# Nanobody mutations against ribosomal protein uS8c

The target was small ribosomal subunit protein uS8c from Mesangiospermae: MGRRILNDALRTMVNADRRGKATALLQPISGVMVSFLNIMKHRGYIKNFEVIDPHRVGKINVELHGRIKDCKALTYRQDLRAKEIEQYRIRMLPTRQWGYVVVTTPNGVLDHEEAIRQNVGGQVLGYFH

Starting nanobody (both chains numbered sequentially): QVQLQESGGGLEQAGDSLRLSCAASGLNFSLYFSGWFRQAPGKEREFVAYILNEIDIAYYTNSVKGRFTISRDNAKNTVYLQMNSLKPEDTAVYYCARPLGPRHIRRPSDVSYWGQGTQVTVSS

This is the structural model for those sequences.
Amino acid sequence: MGRRILNDALRTMVNADRRGKATALLQPISGVMVSFLNIMKHRGYIKNFEVIDPHRVGKINVELHGRIKDCKALTYRQDLRAKEIEQYRIRMLPTRQWGYVVVTTPNGVLDHEEAIRQNVGGQVLGYFH
Amino acid sequence: QVQLQESGGGLEQAGDSLRLSCAASGLNFSLYFSGWFRQAPGKEREFVAYILNEIDIAYYTNSVKGRFTISRDNAKNTVYLQMNSLKPEDTAVYYCARPLGPRHIRRPSDVSYWGQGTQVTVSS
């Protein structure tokens, strides 16, 4: 199961950001990890990221700017219907105003705002704030 | 040099089953999601199914739910589409797709690599 691998990579990134590092190098890489990072970039929690050597083992270089307080992947299955997402977010994130829950859905890997807007549910990958 | 080769297409009768395969080489299987699209004559390519390889979660377009199953064999870098209870409207060229984690994974423009396609024809 790739959930532990995802969580370990996210921990590496958060530790680097907390230490004030400009970048973090993540491996092994995965499509779920890229999807998670795309959401974090879209929401302004990382500057950018780049996949290096994607046809072989591959690596991800993440450009950081000190905006990640915490970032985790679930290591267990948590299903949510579209109607349940907002209540889950309120329970799991420290404030109503910021932070995002990341979910896999029929429409792709989305944050909770997009999943609500598209009226789709799925499985929770993790969250960041 | 990425190569995706579909196989298993053919002519079937309504109600029959068919299994498509897509073998890949030169591609990091863990990095790219796996999916199937199809294109009926005169129509745009449309999403059929995708699977998150490392988490083993699959999603389907509504018209195939309960009839089609996507699966994978990581050791062989191969993705399968089991098509049960075939209908004439399933007639199309089926394409293996390897999208990279985009937010709109069901759009053809988000697919990084395509196979060459395999024809599936379902007669009434």

All structures and outcomes were computational predictions, untested by experiment.

## Round 1: binder Arg31 and Tyr57

Engineered into the starting sequence, arginine in place of Leu31 and tyrosine in place of Ile57 greatly loosened predicted binding. Leu31 (CDR1) had rested against target Ile29 and Pro54, and Ile57 (CDR2) against target Gln123. The variant could not be placed reliably, perhaps because charge suited the nonpolar Ile29–Pro54 patch poorly.

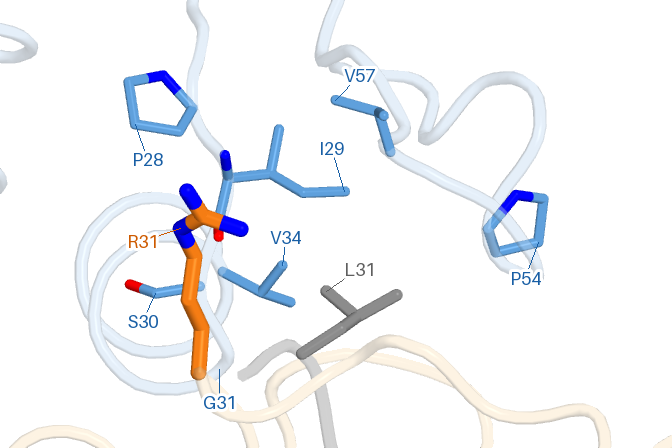
Arginine in place of Leu31 near target Ile29 and Pro54, overlaid on the parent pose (old side chain gray, new orange, target blue). These views use one predicted model apiece and draw its polar contacts as dashes; the text goes by what most predictions agree on, which may be fewer bonds.

## Round 2: binder Ser101 and Leu102

With serine in place of Gly101 and leucine in place of Pro102, predicted binding was stronger. In CDR3, Gly101 had only grazed target Ser35, and neither Ser101 nor Pro102 made a lasting contact. Leu102 lay against target Val109 and formed a backbone hydrogen bond with it, possibly using the amide hydrogen that proline lacks. Binder Ile105 gained contact with target Asn107, while binder Leu100 left target Val34. Both mutations entered the parent sequence.

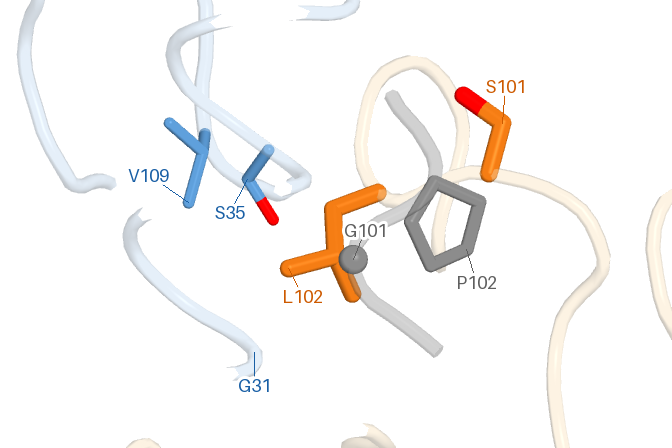
Serine in place of Gly101 and leucine in place of Pro102, with target Gly31, Ser35 and Val109.

## Round 3: binder Arg50 and Asn102

The binder bearing arginine in place of Tyr50 and asparagine in place of Leu102 was predicted to fall far short of the parent sequence. Tyr50 (CDR2) had hydrogen-bonded to the target Thr105 backbone and contacted target Pro106 and Gly108. No dependable complex emerged; losing either that ring or the leucine beside target Val109 could have contributed.

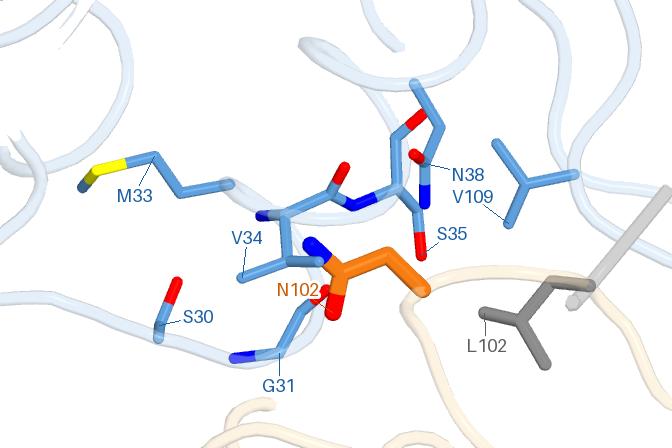
Asparagine in place of Leu102 near target Ser35 and Val109, overlaid on the parent pose.

## Round 4: binder Arg32 and Lys106

The variant with arginine in place of Tyr32 and lysine in place of Arg106 showed sharply reduced predicted binding. Tyr32 (CDR1) had only brushed target Gly31 and Pro54, whereas Arg106 (CDR3) had hydrogen-bonded to target Asn107. Lysine retained the charge but offered less reach and fewer donors. The pose was uncertain, leaving the cause unresolved.

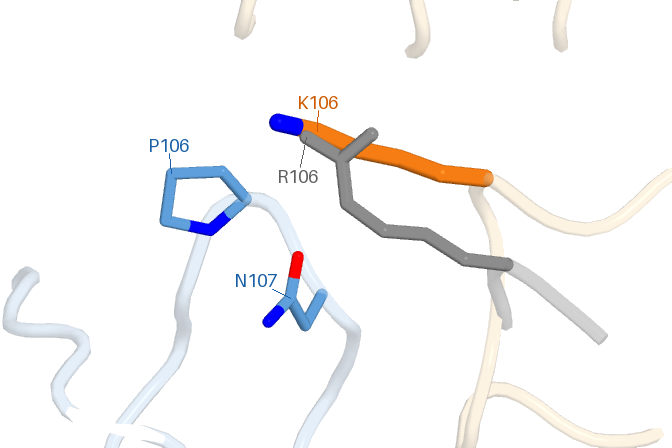
Lysine in place of Arg106, with target Pro106 and Asn107.

## Round 5: binder Arg55 and Ser102

Given arginine in place of Ile55 and serine in place of Leu102, the binder was predicted to hold the target much more loosely. Ile55 (CDR2) had nestled against target Gly2, Arg3 and Val32, where arginine might have met charge repulsion. Serine also removed nonpolar surface beside target Val109. No reliable pose was found.

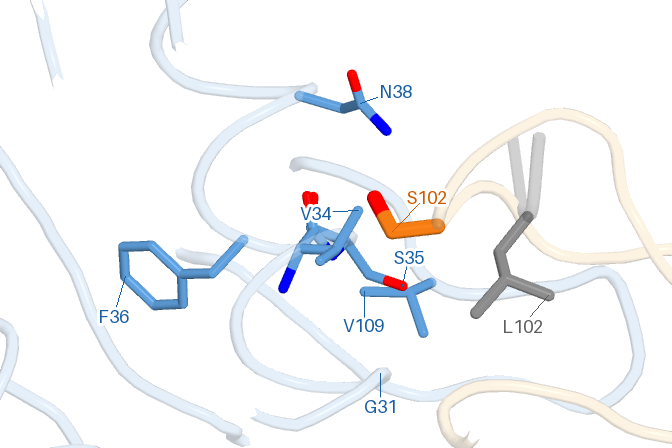
Serine in place of Leu102 near target Ser35 and Val109, overlaid on the parent pose.

## Round 6: binder His59 and Phe102

For histidine in place of Tyr59 and phenylalanine in place of Leu102, the prediction was, in a word, worse. His59 (CDR2) preserved tyrosine's hydrogen bonds to target Thr104 and its packing along Thr104–Pro106. Phe102 kept the backbone bond to target Val109 but packed against target Gly31, Val34 and Ser35 instead, suggesting a poorer fit for the larger side chain.

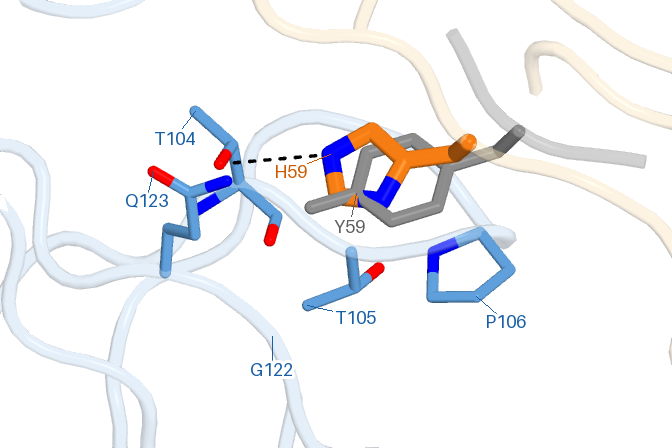
Histidine in place of Tyr59, with target Thr104, Thr105 and Pro106.

## Round 7: binder Thr30 and Thr54

Introduced into the parent sequence, threonine in place of both Ser30 and Glu54 greatly weakened predicted binding. Ser30 (CDR1) and Glu54 (CDR2) had each hydrogen-bonded to the target Gly31 backbone, with Glu54 also touching target Ser30 and Val32. The variant's placement was unreliable, perhaps because threonine lacked glutamate's reach.

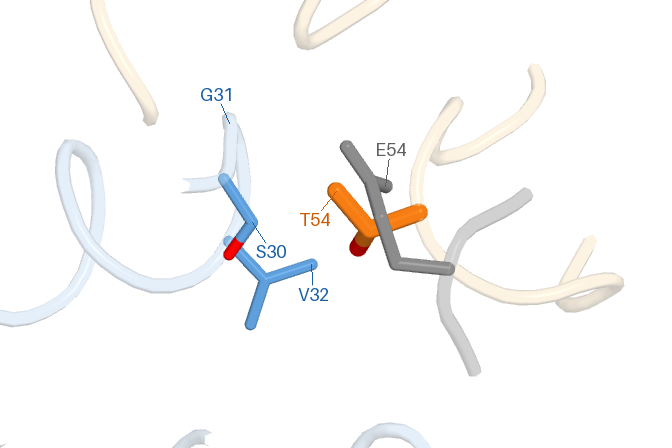
Threonine in place of Glu54 near target Ser30, Gly31 and Val32, overlaid on the parent pose.

## Round 8: binder Asp59 and Tyr102

Predicted binding with aspartate in place of Tyr59 and tyrosine in place of Leu102 was far weaker. No credible pose remained. Short, charged aspartate probably could not cover target Thr104–Pro106 as a ring had, and tyrosine may have been too bulky beside target Val109.

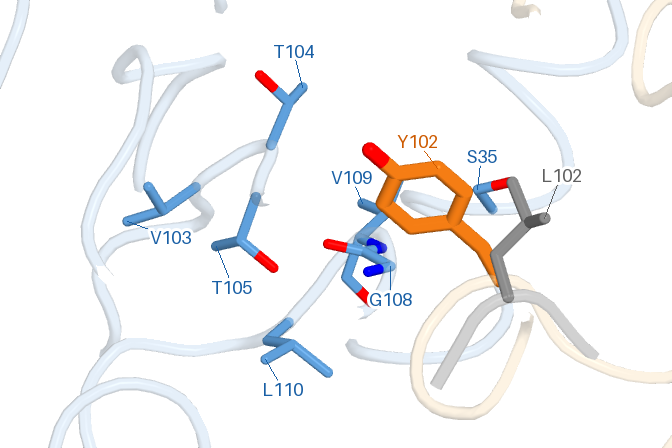
Tyrosine in place of Leu102 near target Ser35, Gly108 and Val109, overlaid on the parent pose.

## Round 9: binder Tyr30 and Tyr54

The binder carrying tyrosine in place of both Ser30 and Glu54 heavily underperformed the parent sequence in the prediction. Its orientation was undetermined. Large rings may have crowded the approach to target Gly31 and, as in round 7, glutamate's hydrogen-bonding carboxylate was removed.

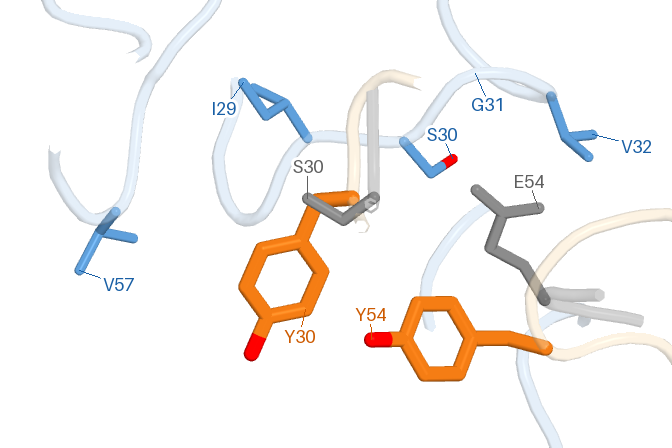
Tyrosine in place of Ser30 and Glu54, with target Ser30, Gly31 and Val32.

## Round 10: binder Gln55 and Tyr106

The variant with glutamine in place of Ile55 and tyrosine in place of Arg106 showed much poorer predicted binding. It had no well-defined pose. Glutamine was uncharged, so loss of nonpolar packing against target Val32 fitted both position 55 variants better than repulsion alone. Removing arginine's bond to target Asn107 may also have mattered.

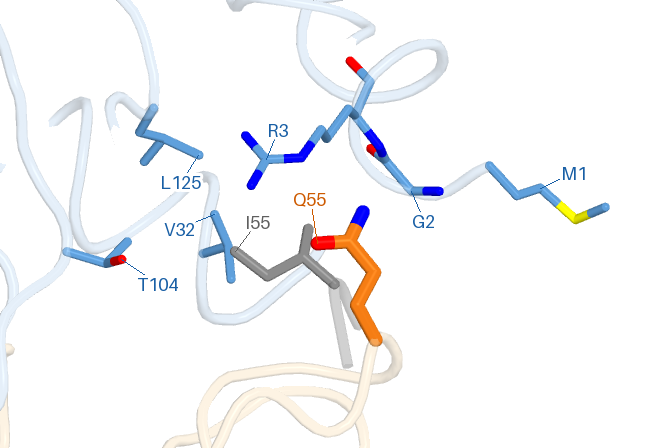
Glutamine in place of Ile55 near target Gly2, Arg3 and Val32, overlaid on the parent pose.

## Round 11: binder Ile31 and Gly106

With isoleucine in place of Leu31 and glycine in place of Arg106, the binder was expected to bind far more loosely. The complex could not be modelled with confidence. Isoleucine offered target Ile29 and Pro54 similar chemistry in a different shape, while glycine left no side chain to reach target Asn107.

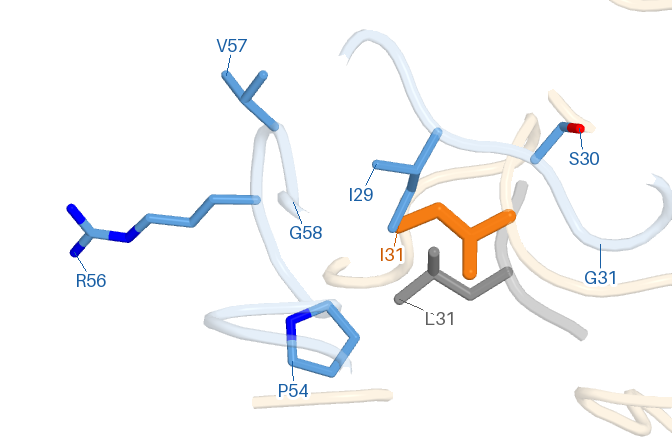
Isoleucine in place of Leu31, with target Ile29 and Pro54.

## Round 12: binder Ser29 and Thr102

In a word, serine in place of Phe29 and threonine in place of Leu102 were predicted to be better. Binder position 29 (CDR1) made no persistent contact before or after. Thr102 kept the backbone pairing with target Val109, shifted its packing to target Gly108, and added hydrogen bonds to target Ser35 and the Val109 backbone.

Its hydroxyl plausibly suited these polar groups, although serine had not sufficed alongside Arg55 in round 5. Binder Asn28 also gained a bond to the target Pro54 backbone, and binder Glu54 lost contact with target Val32. Both mutations joined the parent sequence.

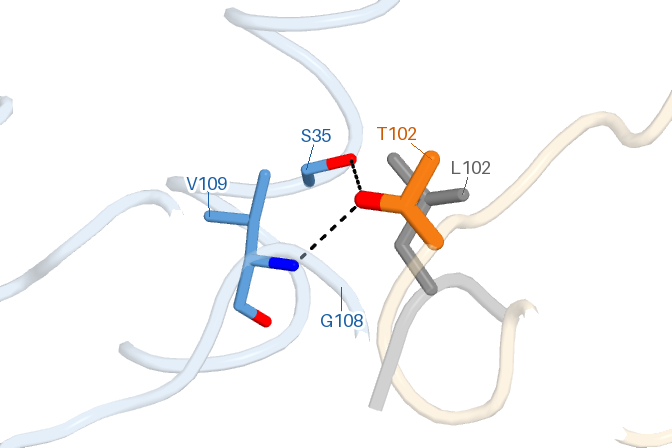
Threonine in place of Leu102, with target Ser35, Gly108 and Val109.

## Round 13: binder Val57 and Gln59

Built into the parent sequence, valine in place of Ile57 and glutamine in place of Tyr59 markedly loosened predicted binding. Val57 still touched target Gln123. Gln59 kept the packing along target Thr104–Pro106 and the bond to the Thr104 backbone, but lost the bond to its side chain. New contacts, including a bond from binder Tyr50 to target Thr104, did not compensate, hinting that a rigid ring served position 59 better.

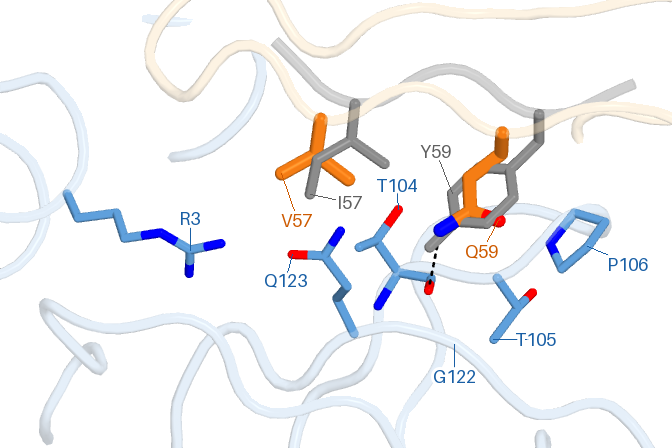
Valine in place of Ile57 and glutamine in place of Tyr59, with target Thr104, Pro106 and Gln123.

## Round 14: binder Trp31 and Val59

With tryptophan in place of Leu31 and valine in place of Tyr59, computed binding was much weaker. No trustworthy pose was obtained. Tryptophan may have overfilled the space beside target Ile29 and Pro54, and valine's side chain could not hydrogen-bond to target Thr104.

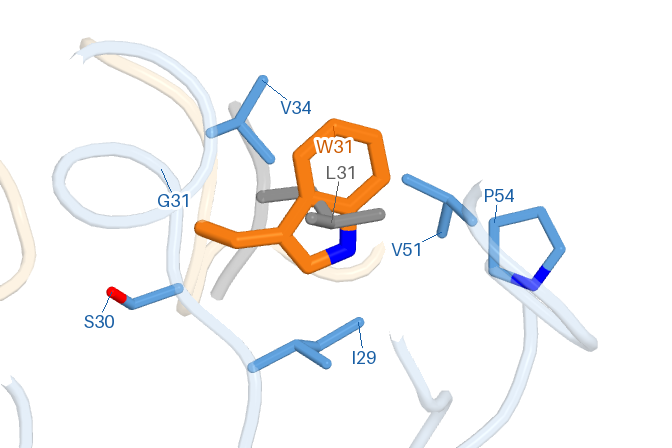
Tryptophan in place of Leu31 near target Ile29 and Pro54, overlaid on the parent pose.

## Round 15: binder Leu102 and Phe104

The binder bearing leucine in place of Thr102 and phenylalanine in place of His104 was predicted to underperform the parent sequence. Leu102 contacted target Gly108 and Val109 and kept the backbone pairing, but lacked threonine's additional hydrogen bonds, a plausible cause. His104 (CDR3) had skimmed target Asn107; Phe104 made no stable contact.

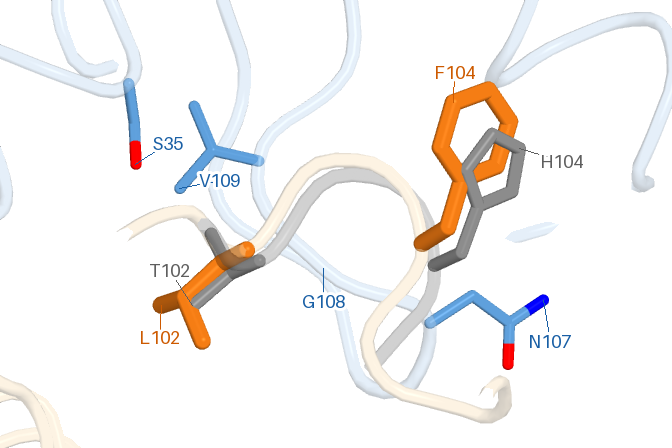
Leucine in place of Thr102 and phenylalanine in place of His104, with target Ser35, Asn107 and Val109.

## Round 16: binder Ile52 and Arg102

The variant with isoleucine in place of Leu52 and arginine in place of Thr102 showed greatly reduced predicted binding. Ile52 (CDR2) retained contact with target Thr104 but lost target Val32, which binder Glu54 now engaged. Arg102 kept the backbone pairing but turned toward target Val34 and Ser35, forfeiting threonine's other bonds and again suggesting limited room. Binder Arg106 also lost its bond to target Asn107.

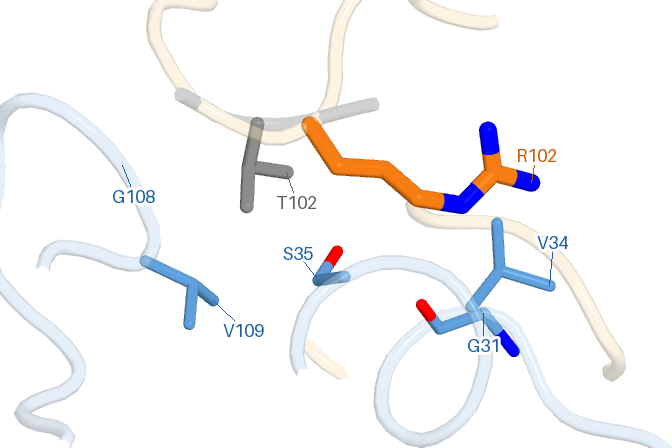
Arginine in place of Thr102, with target Val34, Ser35 and Val109.

## Round 17: binder Phe31 and Gly106

Once phenylalanine in place of Leu31 and glycine in place of Arg106 were introduced, the binder was predicted to bind much more loosely. Its position was again uncertain. The ring may have fitted poorly against target Ile29 and Pro54, but Gly106, shared with round 11, could have explained both results.

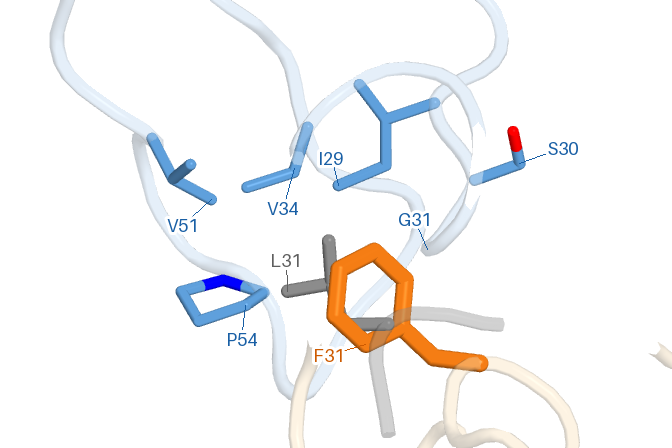
Phenylalanine in place of Leu31, with target Ile29 and Pro54.

## What the predictions favored

The best design came from round 12 and carried Ser29, Ser101 and Thr102. It was predicted to bind far better than the starting nanobody, through a confidently modelled interface.

Its sequence was: QVQLQESGGGLEQAGDSLRLSCAASGLNSSLYFSGWFRQAPGKEREFVAYILNEIDIAYYTNSVKGRFTISRDNAKNTVYLQMNSLKPEDTAVYYCARPLSTRHIRRPSDVSYWGQGTQVTVSS

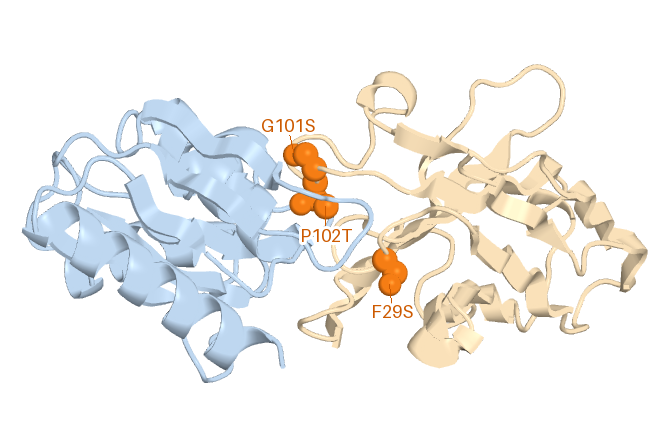
The final complex, with the target pale blue, the binder pale orange and side chains differing from the start as orange spheres.

Because mutations came in pairs, individual preferences remained inferences. The predictions favored a compact, hydroxyl-bearing threonine at binder position 102, bridging target Ser35 and Val109. Along the target's Thr104–Gly108 stretch, they favored hydrogen-bonding rings at binder positions 50 and 59, nonpolar Ile105, and Arg106 reaching target Asn107.

Elsewhere, the favored design kept aliphatic side chains: Leu31 against target Ile29 and Pro54, Leu52 and Ile55 against target Val32, and Ile57 against target Gln123. Binder Phe33 covered target Gly31 and Val32, while binder Asn28, Ser30 and Glu54 hydrogen-bonded to the target backbone.

The predictions disfavored variants with bulky residues at binder position 102, polar ones at 55 or nonaromatic ones at 59, and every tested pair that replaced binder Leu31, Ser30, Glu54 or Arg106.